Engineer: The target is a cupin domain protein from Pseudomonadota: MNELTKGPSRVIGPDEGQSFWQPGPHHGHMTIKVGPGVEDDSDPGFAFGTQVLPPGCYVREHGHARNTEILFIYEGTGSAELDGVSQRIGPGSTILLGKYVGHTITNDGAVDMKFAWFFTPPGLDDVIRAVGIPKSEGDSPPQSFERPANMPEILKAAGYATAEEIAAAVRE

The starting nanobody, numbered sequentially along its chain, is: EVQLVESGGGLVQAGGSLRLFCAASGFTLRRYAIAWLRQAPGKRREWVALIFASRNTYYADSVKDRFTISRDNAKNTVSLQMNSLKPEDTAIYFCARLYGNVFDLWGQGTQVTVSS

Modelled complex:
Amino acid sequence: MNELTKGPSRVIGPDEGQSFWQPGPHHGHMTIKVGPGVEDDSDPGFAFGTQVLPPGCYVREHGHARNTEILFIYEGTGSAELDGVSQRIGPGSTILLGKYVGHTITNDGAVDMKFAWFFTPPGLDDVIRAVGIPKSEGDSPPQSFERPANMPEILKAAGYATAEEIAAAVRE
Amino acid sequence: EVQLVESGGGLVQAGGSLRLFCAASGFTLRRYAIAWLRQAPGKRREWVALIFASRNTYYADSVKDRFTISRDNAKNTVSLQMNSLKPEDTAIYFCARLYGNVFDLWGQGTQVTVSS
């Protein structure tokens, strides 16, 4: 091929995207901005979005067998625990999460923690759509709800590592 | 009005193959996970295969390596290629959308019968 072809481009507004309430212990919401099936049938090779984690809530410990994740905190403060090591995070903090790194994000502050997530290859977006409850702008939070009974199968299909794999993986 | 409609079922000899199709109308499949489930007479409905918008896939152990799920977003369909069919694969096969913490949309089902 001798022809240069431009990739896609657009501005995605702060209220645009596919938004979903999350089950406990998160109790917040996540928004998918970029990824497979968002604009067209193409696969950009990653997924990107944002999330809002309310005070006193946390992202349950997990890790990824096939994916690298980056988190960027733009509002609020809290802690990240990576393979058992806890560090304070706040606006400007960037968190790199390689394969099999067990991690938990906790909002122990008084305001929402807001952060972007980047995930390559895609998979987090699959989970968000499968387990969350669709959210429209301006909606009130639903009553607390549980993860579906088939959550382990959903997570495995989306590339999540099991707790056993995380515990067994060797650091370098 | 949103629908899923299955097709491609029928009678086949053991060891044979069938391809099932799940066609969506009233919405576009590209952002949704679609599962195939099946129900044999006197048994509970069981999960068979799942494909996500990312094209990540997952299969029940009983069909792994024999069945292949795929999606064609341009045709707004998901298909299930079933090879090396066994009498125990006899069932009504349903496609369903996995969205919002539930299977929120179901097809009417298509019969697959595998004879000895």
């Amino acid at each position: 091929m001798n022809e240069l072809t431009k990739g896609p481009s657009r501005v995605i507004g702060p209220d645009e995207g596919q938004s979903f309430w999350q089950p406990g212990p998160h109790h917040g919401h996540m928004t998918i901005k970029v990824g497979p099936g968002v604009e067209d049938d193409s696969d950009p090779g990653f997924a990107f979005g944002t999330q809002v984690l309310p005070p006193g809530c946390y992202v349950r410990e997990h890790g990824h067998a096939r994916n690298t994740e980056i988190l960027f905190i733009y509002e609020g403060t809290g802690s990240a625990e990576l393979d058992g090591v806890s560090q304070r995070i706040g606006p400007g903090s960037t968190i790199l999460l390689g394969k099999y790194v067990g991690h938990t994000i906790t909002n122990d502050g008084a305001v929402d923690m807001k952060f972007a997530w980047f995930f390559t290859p895609p998979g987090l977006d699959d989970v968000i759509r499968a387990v969350g409850i669709p959210k429209s702008e301006g909606d009130s939070p639903p009553q607390s709800f549980e993860r579906p009974a088939n959550m382990p199968e959903i997570l495995k299909a989306a590339g999540y590592a099991t707790a056993e794999e995380i515990a067994a993986a060797v650091r370098e | 009005e949103v629908q899923l409609v299955e097709s491609g079922g029928g009678l086949v000899q053991a060891g044979g193959s069938l391809r099932l199709f799940c066609a969506a109308s009233g919405f576009t499949l590209r952002r949704y996970a679609i599962a195939w489930l099946r129900q044999a007479p006197g048994k509970r409905r069981e999960w068979v295969a799942l494909i996500f918008a990312s094209r990540n896939t997952y299969y029940a152990d009983s069909v792994k390596d024999r069945f292949t799920i795929s999606r064609d977003n341009a045709k707004n369909t998901v298909s299930l290629q079933m090879n090396s069919l066994k009498p125990e694969d006899t069932a009504i096969y349903f496609c369903a959308r996995l969205y919002g913490n539930v299977f929120d949309l179901w097809g009417q089902g298509t019969q697959v019968t595998v004879s000895s």

Analyst: All structures here are modelled, so every effect on binding is a prediction rather than a measurement.

Engineer: Would the binder bind better or worse after Tyr58→Lys in CDR2?

Analyst: Worse, by prediction. The tyrosine lies against the target's helical Glu153, Lys156 and Ala157, while lysine keeps only Ala157. Losing the broad ring and placing a positive charge near Lys156 may both hurt.

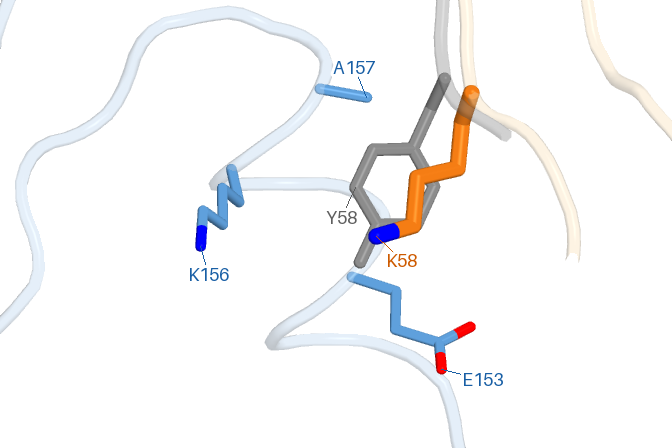
Tyr58→Lys beside Glu153, Lys156 and Ala157, with the old side chain gray, the new one orange and target residues blue. Here and below, any dashes link polar atoms that lie close in one sampled model; some don't hold up in repeat predictions, and the text doesn't count them.

Engineer: Is Tyr58→Glu an improvement or a regression over the starting design?

Analyst: Neither; it is predicted to perform on par. Glutamate loses the target's Glu153 but keeps Ala157 and forms a salt bridge with Lys156, which may offset the missing ring. The starting design remains the current lead.

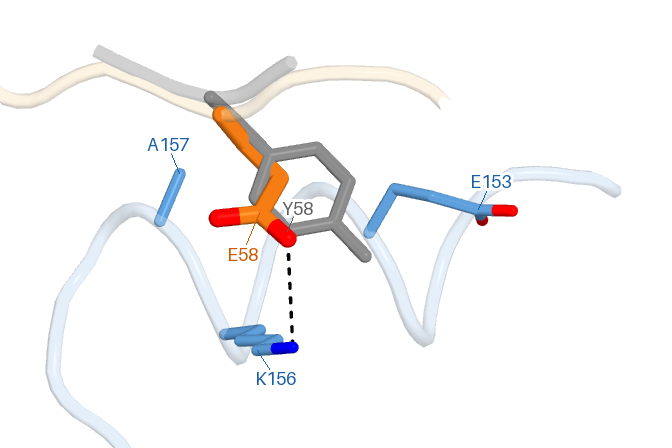
Tyr58→Glu with the target's Glu153, Lys156 and Ala157.

Engineer: In the model, does Arg55→Gly in CDR2 tighten or loosen the complex?

Analyst: It loosens the modelled complex. Arginine only grazes the target's Asp41, but with glycine the binder's Arg30, Arg31 and Asn73 also lose contacts. A more flexible loop may position its surroundings less well.

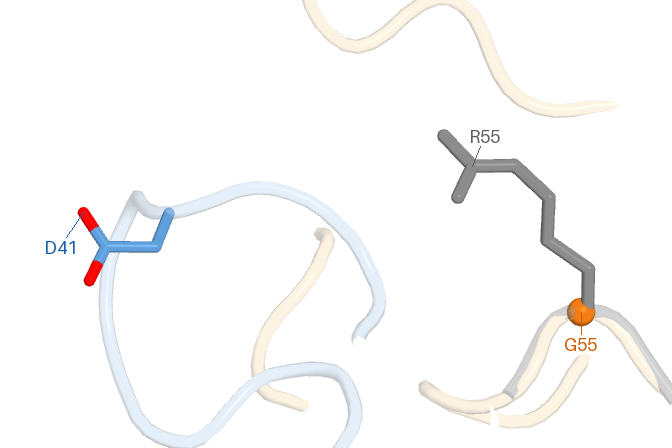
Arg55→Gly near the target's Asp41.

Engineer: Would binding be better or worse after Asn56→Val, also in CDR2?

Analyst: Worse, the prediction suggests, though the variant's placement is unreliable. Asparagine hydrogen-bonds to the target's Asp126 and the backbone of Pro122. Valine's side chain can make neither bond, a plausible reason for the decline.

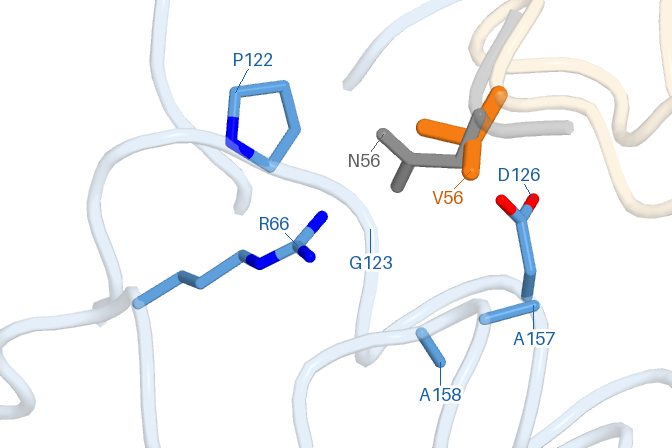
Asn56→Val amid target residues including Pro122, Gly123 and Asp126.

Engineer: Is Thr28→Tyr in CDR1 with Ala53→Gln in CDR2 an improvement or a regression?

Analyst: A predicted improvement, and both replacements enter the current lead. Binder position 28 makes no lasting contact either way. Alanine at 53 only skims the target, whereas the longer glutamine settles against its Pro36, Gly37 and Arg129. The binder's Asn101 also gains a backbone hydrogen bond with the target's Gly132. Glutamine looks the likelier contributor, but neither replacement appears alone.

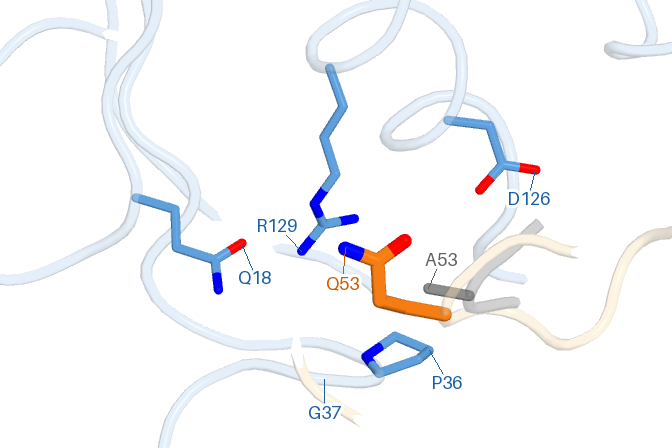
Ala53→Gln with target residues including Pro36, Gly37 and Arg129.

Engineer: Does Leu98→Tyr in CDR3 tighten or loosen the complex?

Analyst: It loosens it in the model. Leucine has no persistent contact in the current lead, and tyrosine reaches the target's Ala130, hydrogen-bonding to its backbone. However, the binder's Asn101 loses its hold on the target's Gly132, so the gain may come at a neighbour's expense.

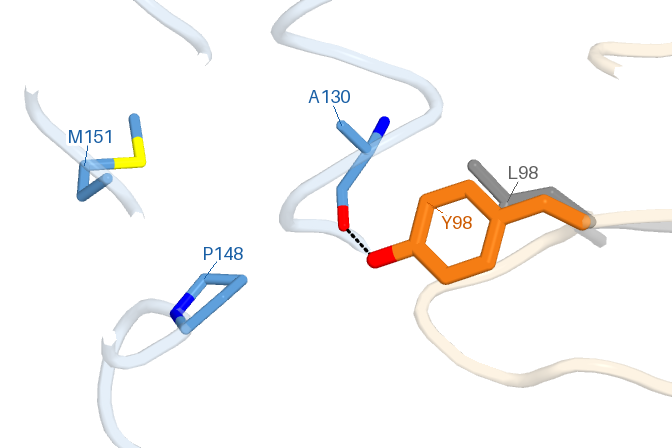
Leu98→Tyr with the target's Ala130, Pro148 and Met151.

Engineer: Would the binder do better or worse with Asn56→Met in CDR2 and Asn101→Pro in CDR3?

Analyst: Worse, as computed. Methionine gives up the hydrogen bond to the target's Asp126. Proline meets the target's Ile133, Phe145 and Pro148, but lacks a backbone NH, and the bond to Gly132 disappears. The binder also shifts, and either replacement could be responsible.

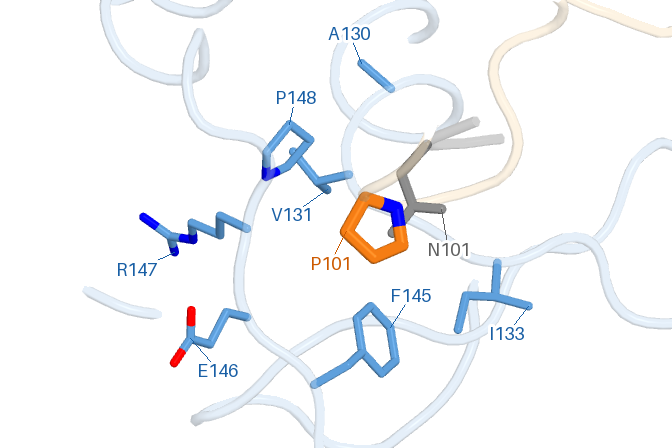
Asn101→Pro among target residues including Ile133, Phe145 and Pro148.

Engineer: Are Phe52→Arg and Ser54→Tyr in CDR2, with Gly100→Pro in CDR3, an improvement or a regression?

Analyst: A large predicted regression, with no trustworthy arrangement of the complex. In the current lead, Phe52 rests against the target's Asp126, Ala130 and Ile154, Ser54 hydrogen-bonds to Asp126, and Gly100 lies near Arg129 and Gly132. Added charge, bulk or backbone rigidity could each disturb that fit.

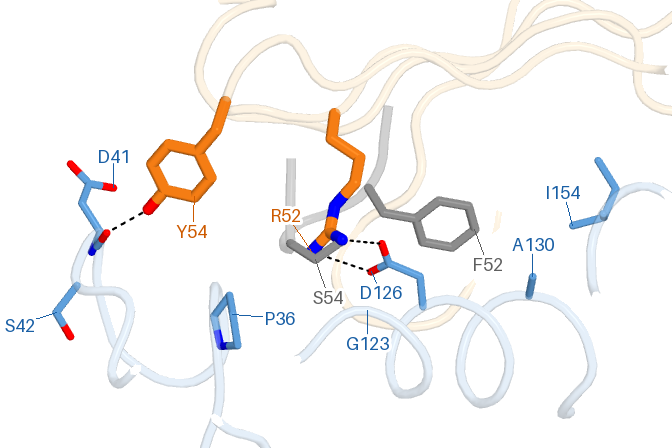
Phe52→Arg and Ser54→Tyr near target residues including Asp126, Ala130 and Ile154.

Engineer: Do Phe52→Val, Gly100→Asp and Asn101→Trp together tighten or loosen the complex?

Analyst: They are predicted to loosen it greatly, and the new contacts cannot be read reliably. Valine removes the CDR2 ring, while aspartate and tryptophan add charge and bulk where CDR3 approaches the target's Gly132. Their effects cannot be separated.

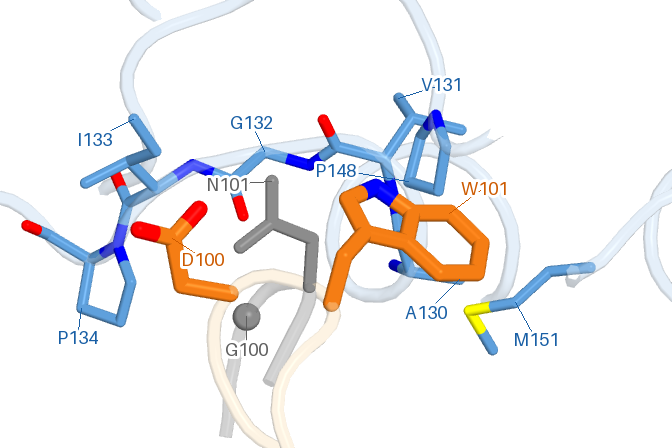
Asn101→Trp and Gly100→Asp, laid onto the earlier design's pose, near the target's Ala130 to Pro134.

Engineer: Would binding be better or worse after Arg31→Pro in CDR1, Asn56→Ser and Gly100→Ala?

Analyst: Worse, in the prediction. Proline loses arginine's light contact with the target's Gln18 and Gly37. Serine preserves the hydrogen bond to the target's Asp126, and alanine just brushes its Gly132, Ile133 and Pro134. The binder shifts, and its Gln53 leaves the target's Pro36 and Gly37. Keeping the Asp126 bond is apparently not enough.

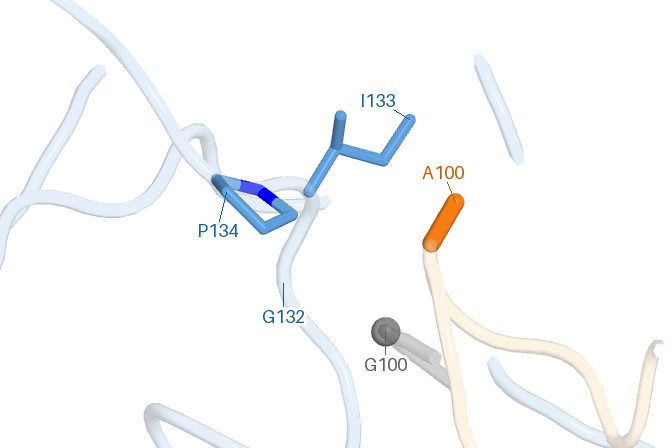
Gly100→Ala by the target's Gly132, Ile133 and Pro134, with the old binder laid onto the new pose.

Engineer: Is Tyr58→Trp in CDR2 an improvement or a regression over the current lead?

Analyst: An improvement in predicted binding, so it is carried forward. Tyrosine here hydrogen-bonds to the target's Asp126 and touches Ile154 and Ala157; tryptophan lies against Glu153 instead. The binder's framework Trp47 also reaches the target's Asn150. The larger ring may seat the binder better, although this exchange of contacts does not clearly explain the gain.

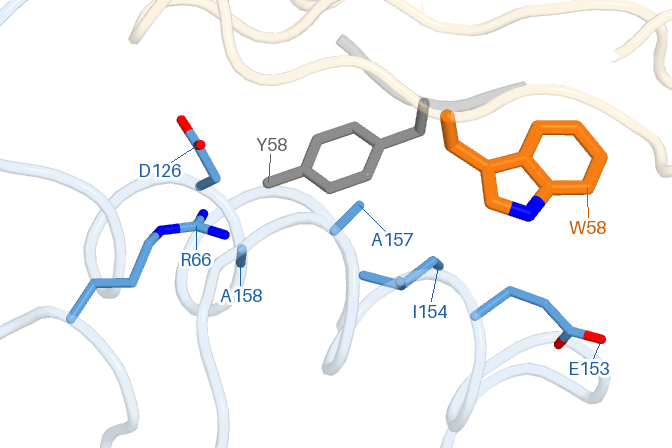
Tyr58→Trp with target residues including Asp126, Glu153, Ile154 and Ala157.

Engineer: Does Arg31→Ser in CDR1 with Phe52→Leu in CDR2 tighten or loosen the complex?

Analyst: The modelled complex loosens greatly. Serine loses arginine's hydrogen bond to the backbone of the target's Val38. Leucine still meets the target's Asp126 but trades Ile154 for Ala157 and Ala158, and the binder's Asn56 no longer bonds to Asp126. The aromatic ring may matter, but the loss of Arg31 clouds that inference.

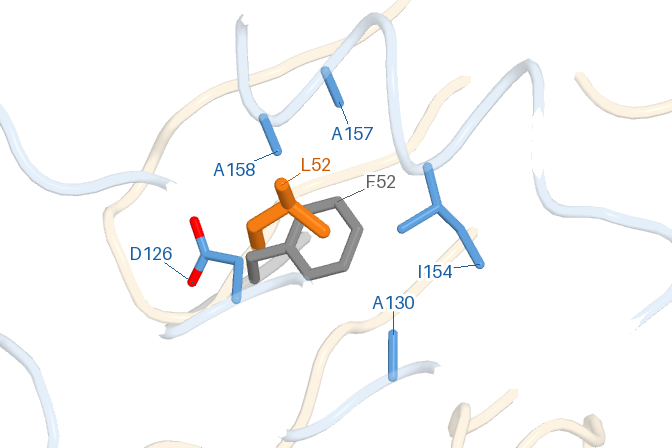
Phe52→Leu with target residues including Asp126, Ile154, Ala157 and Ala158.

Engineer: Would the binder bind better or worse with Thr57→Ile in CDR2, plus Leu98→Tyr and Asn101→Arg in CDR3?

Analyst: Better, by prediction, and all three join the current lead. Isoleucine, like threonine, only skirts the target's Ala157, and tyrosine touches its Ala130 as leucine now does. Arginine keeps asparagine's contact with the target's Val131 and Gly132, then extends to Phe145 and hydrogen-bonds to the backbone of Glu146. That reach is a plausible explanation, but it is not isolated. Tyr98 is unfavorable alone in the earlier background, so it may depend on its neighbours or simply be outweighed.

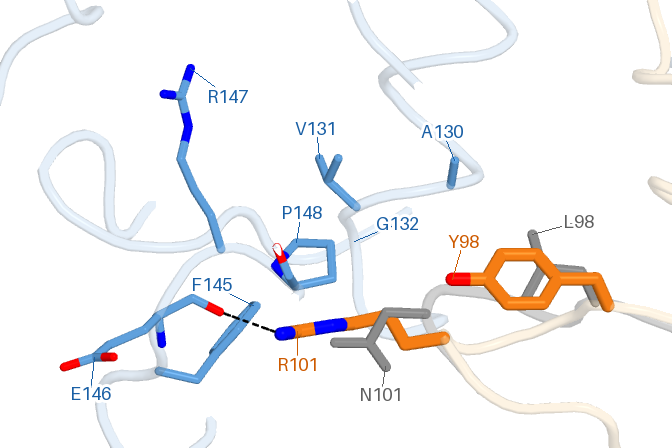
Asn101→Arg and Leu98→Tyr with target residues including Ala130, Phe145 and Glu146.

Engineer: Is Gly100→Leu in CDR3 an improvement or a regression?

Analyst: A large regression in the model. Glycine sits lightly by the target's Gly132 and Pro134. Leucine presses against Pro134, while CDR2's contacts rearrange around the target's Pro36 and Asp126. The position probably needs glycine's small size or backbone freedom, which fits the declines in designs containing proline, aspartate or alanine there.

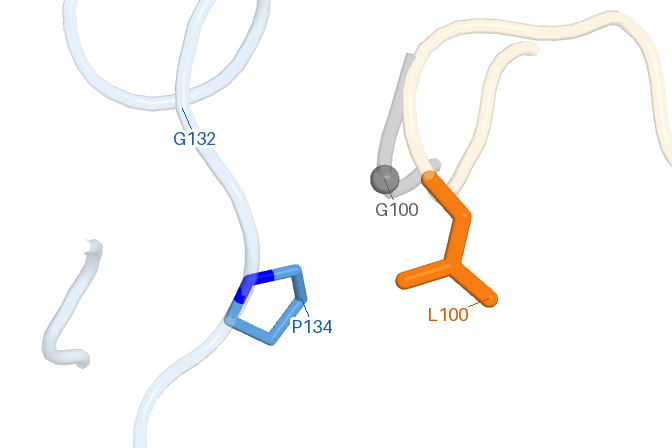
Gly100→Leu beside the target's Gly132 and Pro134.

Engineer: Does Tyr99→Trp in CDR3 tighten or loosen the complex?

Analyst: It tightens the modelled complex and passes into the current lead. Tyrosine touches the target's Phe20 and Pro134; tryptophan keeps both and adds Gln18 and Arg129. Its wider ring seems to bridge the target's strand and helix more fully. The binder's Tyr98 also gains a hydrogen bond to the backbone of the target's Ala130.

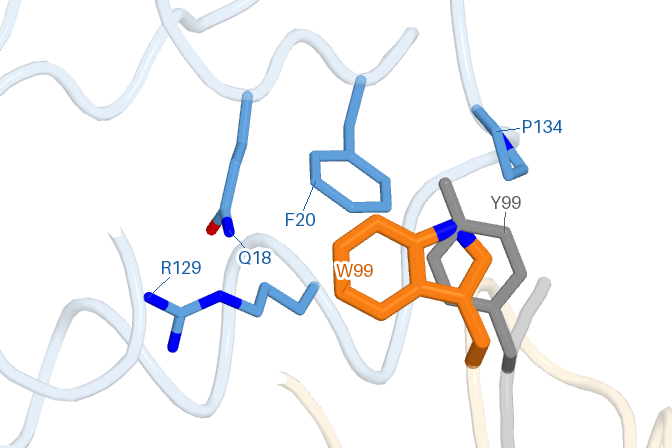
Tyr99→Trp with the target's Gln18, Phe20, Arg129 and Pro134.

Engineer: Would binding be better or worse after Trp58→Tyr, Trp99→Tyr and Arg101→Pro?

Analyst: Far worse, as predicted. In CDR2, Tyr58 still meets the target's Glu153, but in CDR3, Tyr99 keeps only the target's Pro134. Proline retains Pro148 while losing arginine's hydrogen bonds to the target backbone at Ala130, Val131 and Glu146. The visible damage is mostly in CDR3, though it cannot be assigned to one replacement.

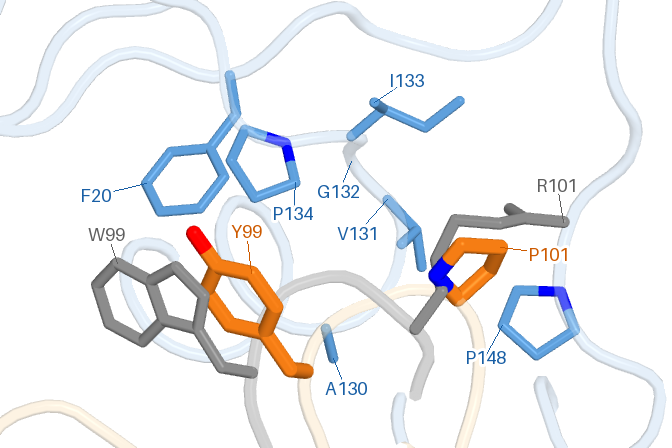
Arg101→Pro and Trp99→Tyr with target residues including Phe20, Ala130, Pro134 and Pro148.

Engineer: Which design is best overall?

Analyst: The one carrying Thr28→Tyr, Ala53→Gln, Thr57→Ile, Tyr58→Trp, Leu98→Tyr, Tyr99→Trp and Asn101→Arg. It is predicted to bind far better than the starting design, with a confidently modelled interface.

Its sequence is: EVQLVESGGGLVQAGGSLRLFCAASGFYLRRYAIAWLRQAPGKRREWVALIFQSRNIWYADSVKDRFTISRDNAKNTVSLQMNSLKPEDTAIYFCARYWGRVFDLWGQGTQVTVSS

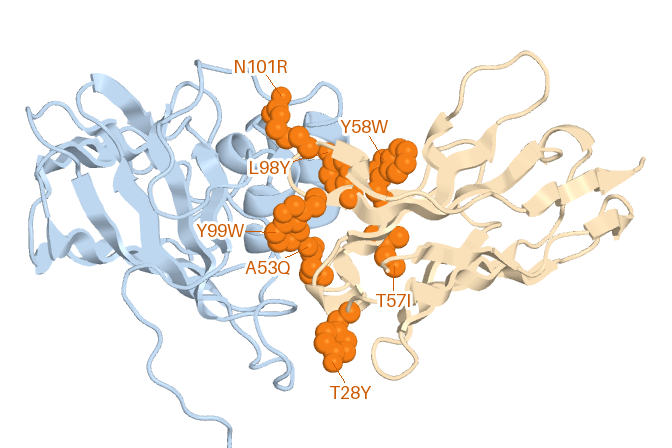
The whole final complex, with the target pale blue, the binder pale orange and side chains that differ from the start as orange spheres.

Engineer: What does this target want from a binder?

Analyst: The predictions favor CDR2 and CDR3 gripping the target's helix around Asp126 to Val131. In CDR2, they favor the small, polar Ser54 and Asn56 hydrogen-bonding to the target's Asp126, and a large ring at binder position 58 against the target's Glu153. Less certainly, they favor Phe52 against the target's Ile154 and Gln53 reaching its Pro36 and Arg129.

In CDR3, they favor tryptophan at 99 spanning the target's Phe20, Arg129 and Pro134, and glycine at 100. A long hydrogen-bond donor at 101 reaching the target's Glu146 backbone also looks useful, though its support, like that for Tyr98, comes only from combined replacements.

They disfavor lysine at binder position 58, glycine at 55, nonpolar side chains at 56 and added bulk at 100. Designs that replace Phe52 or put proline at 101 also fare poorly, always alongside other changes. A new contact is best judged by what the rest of the modelled interface gives up for it.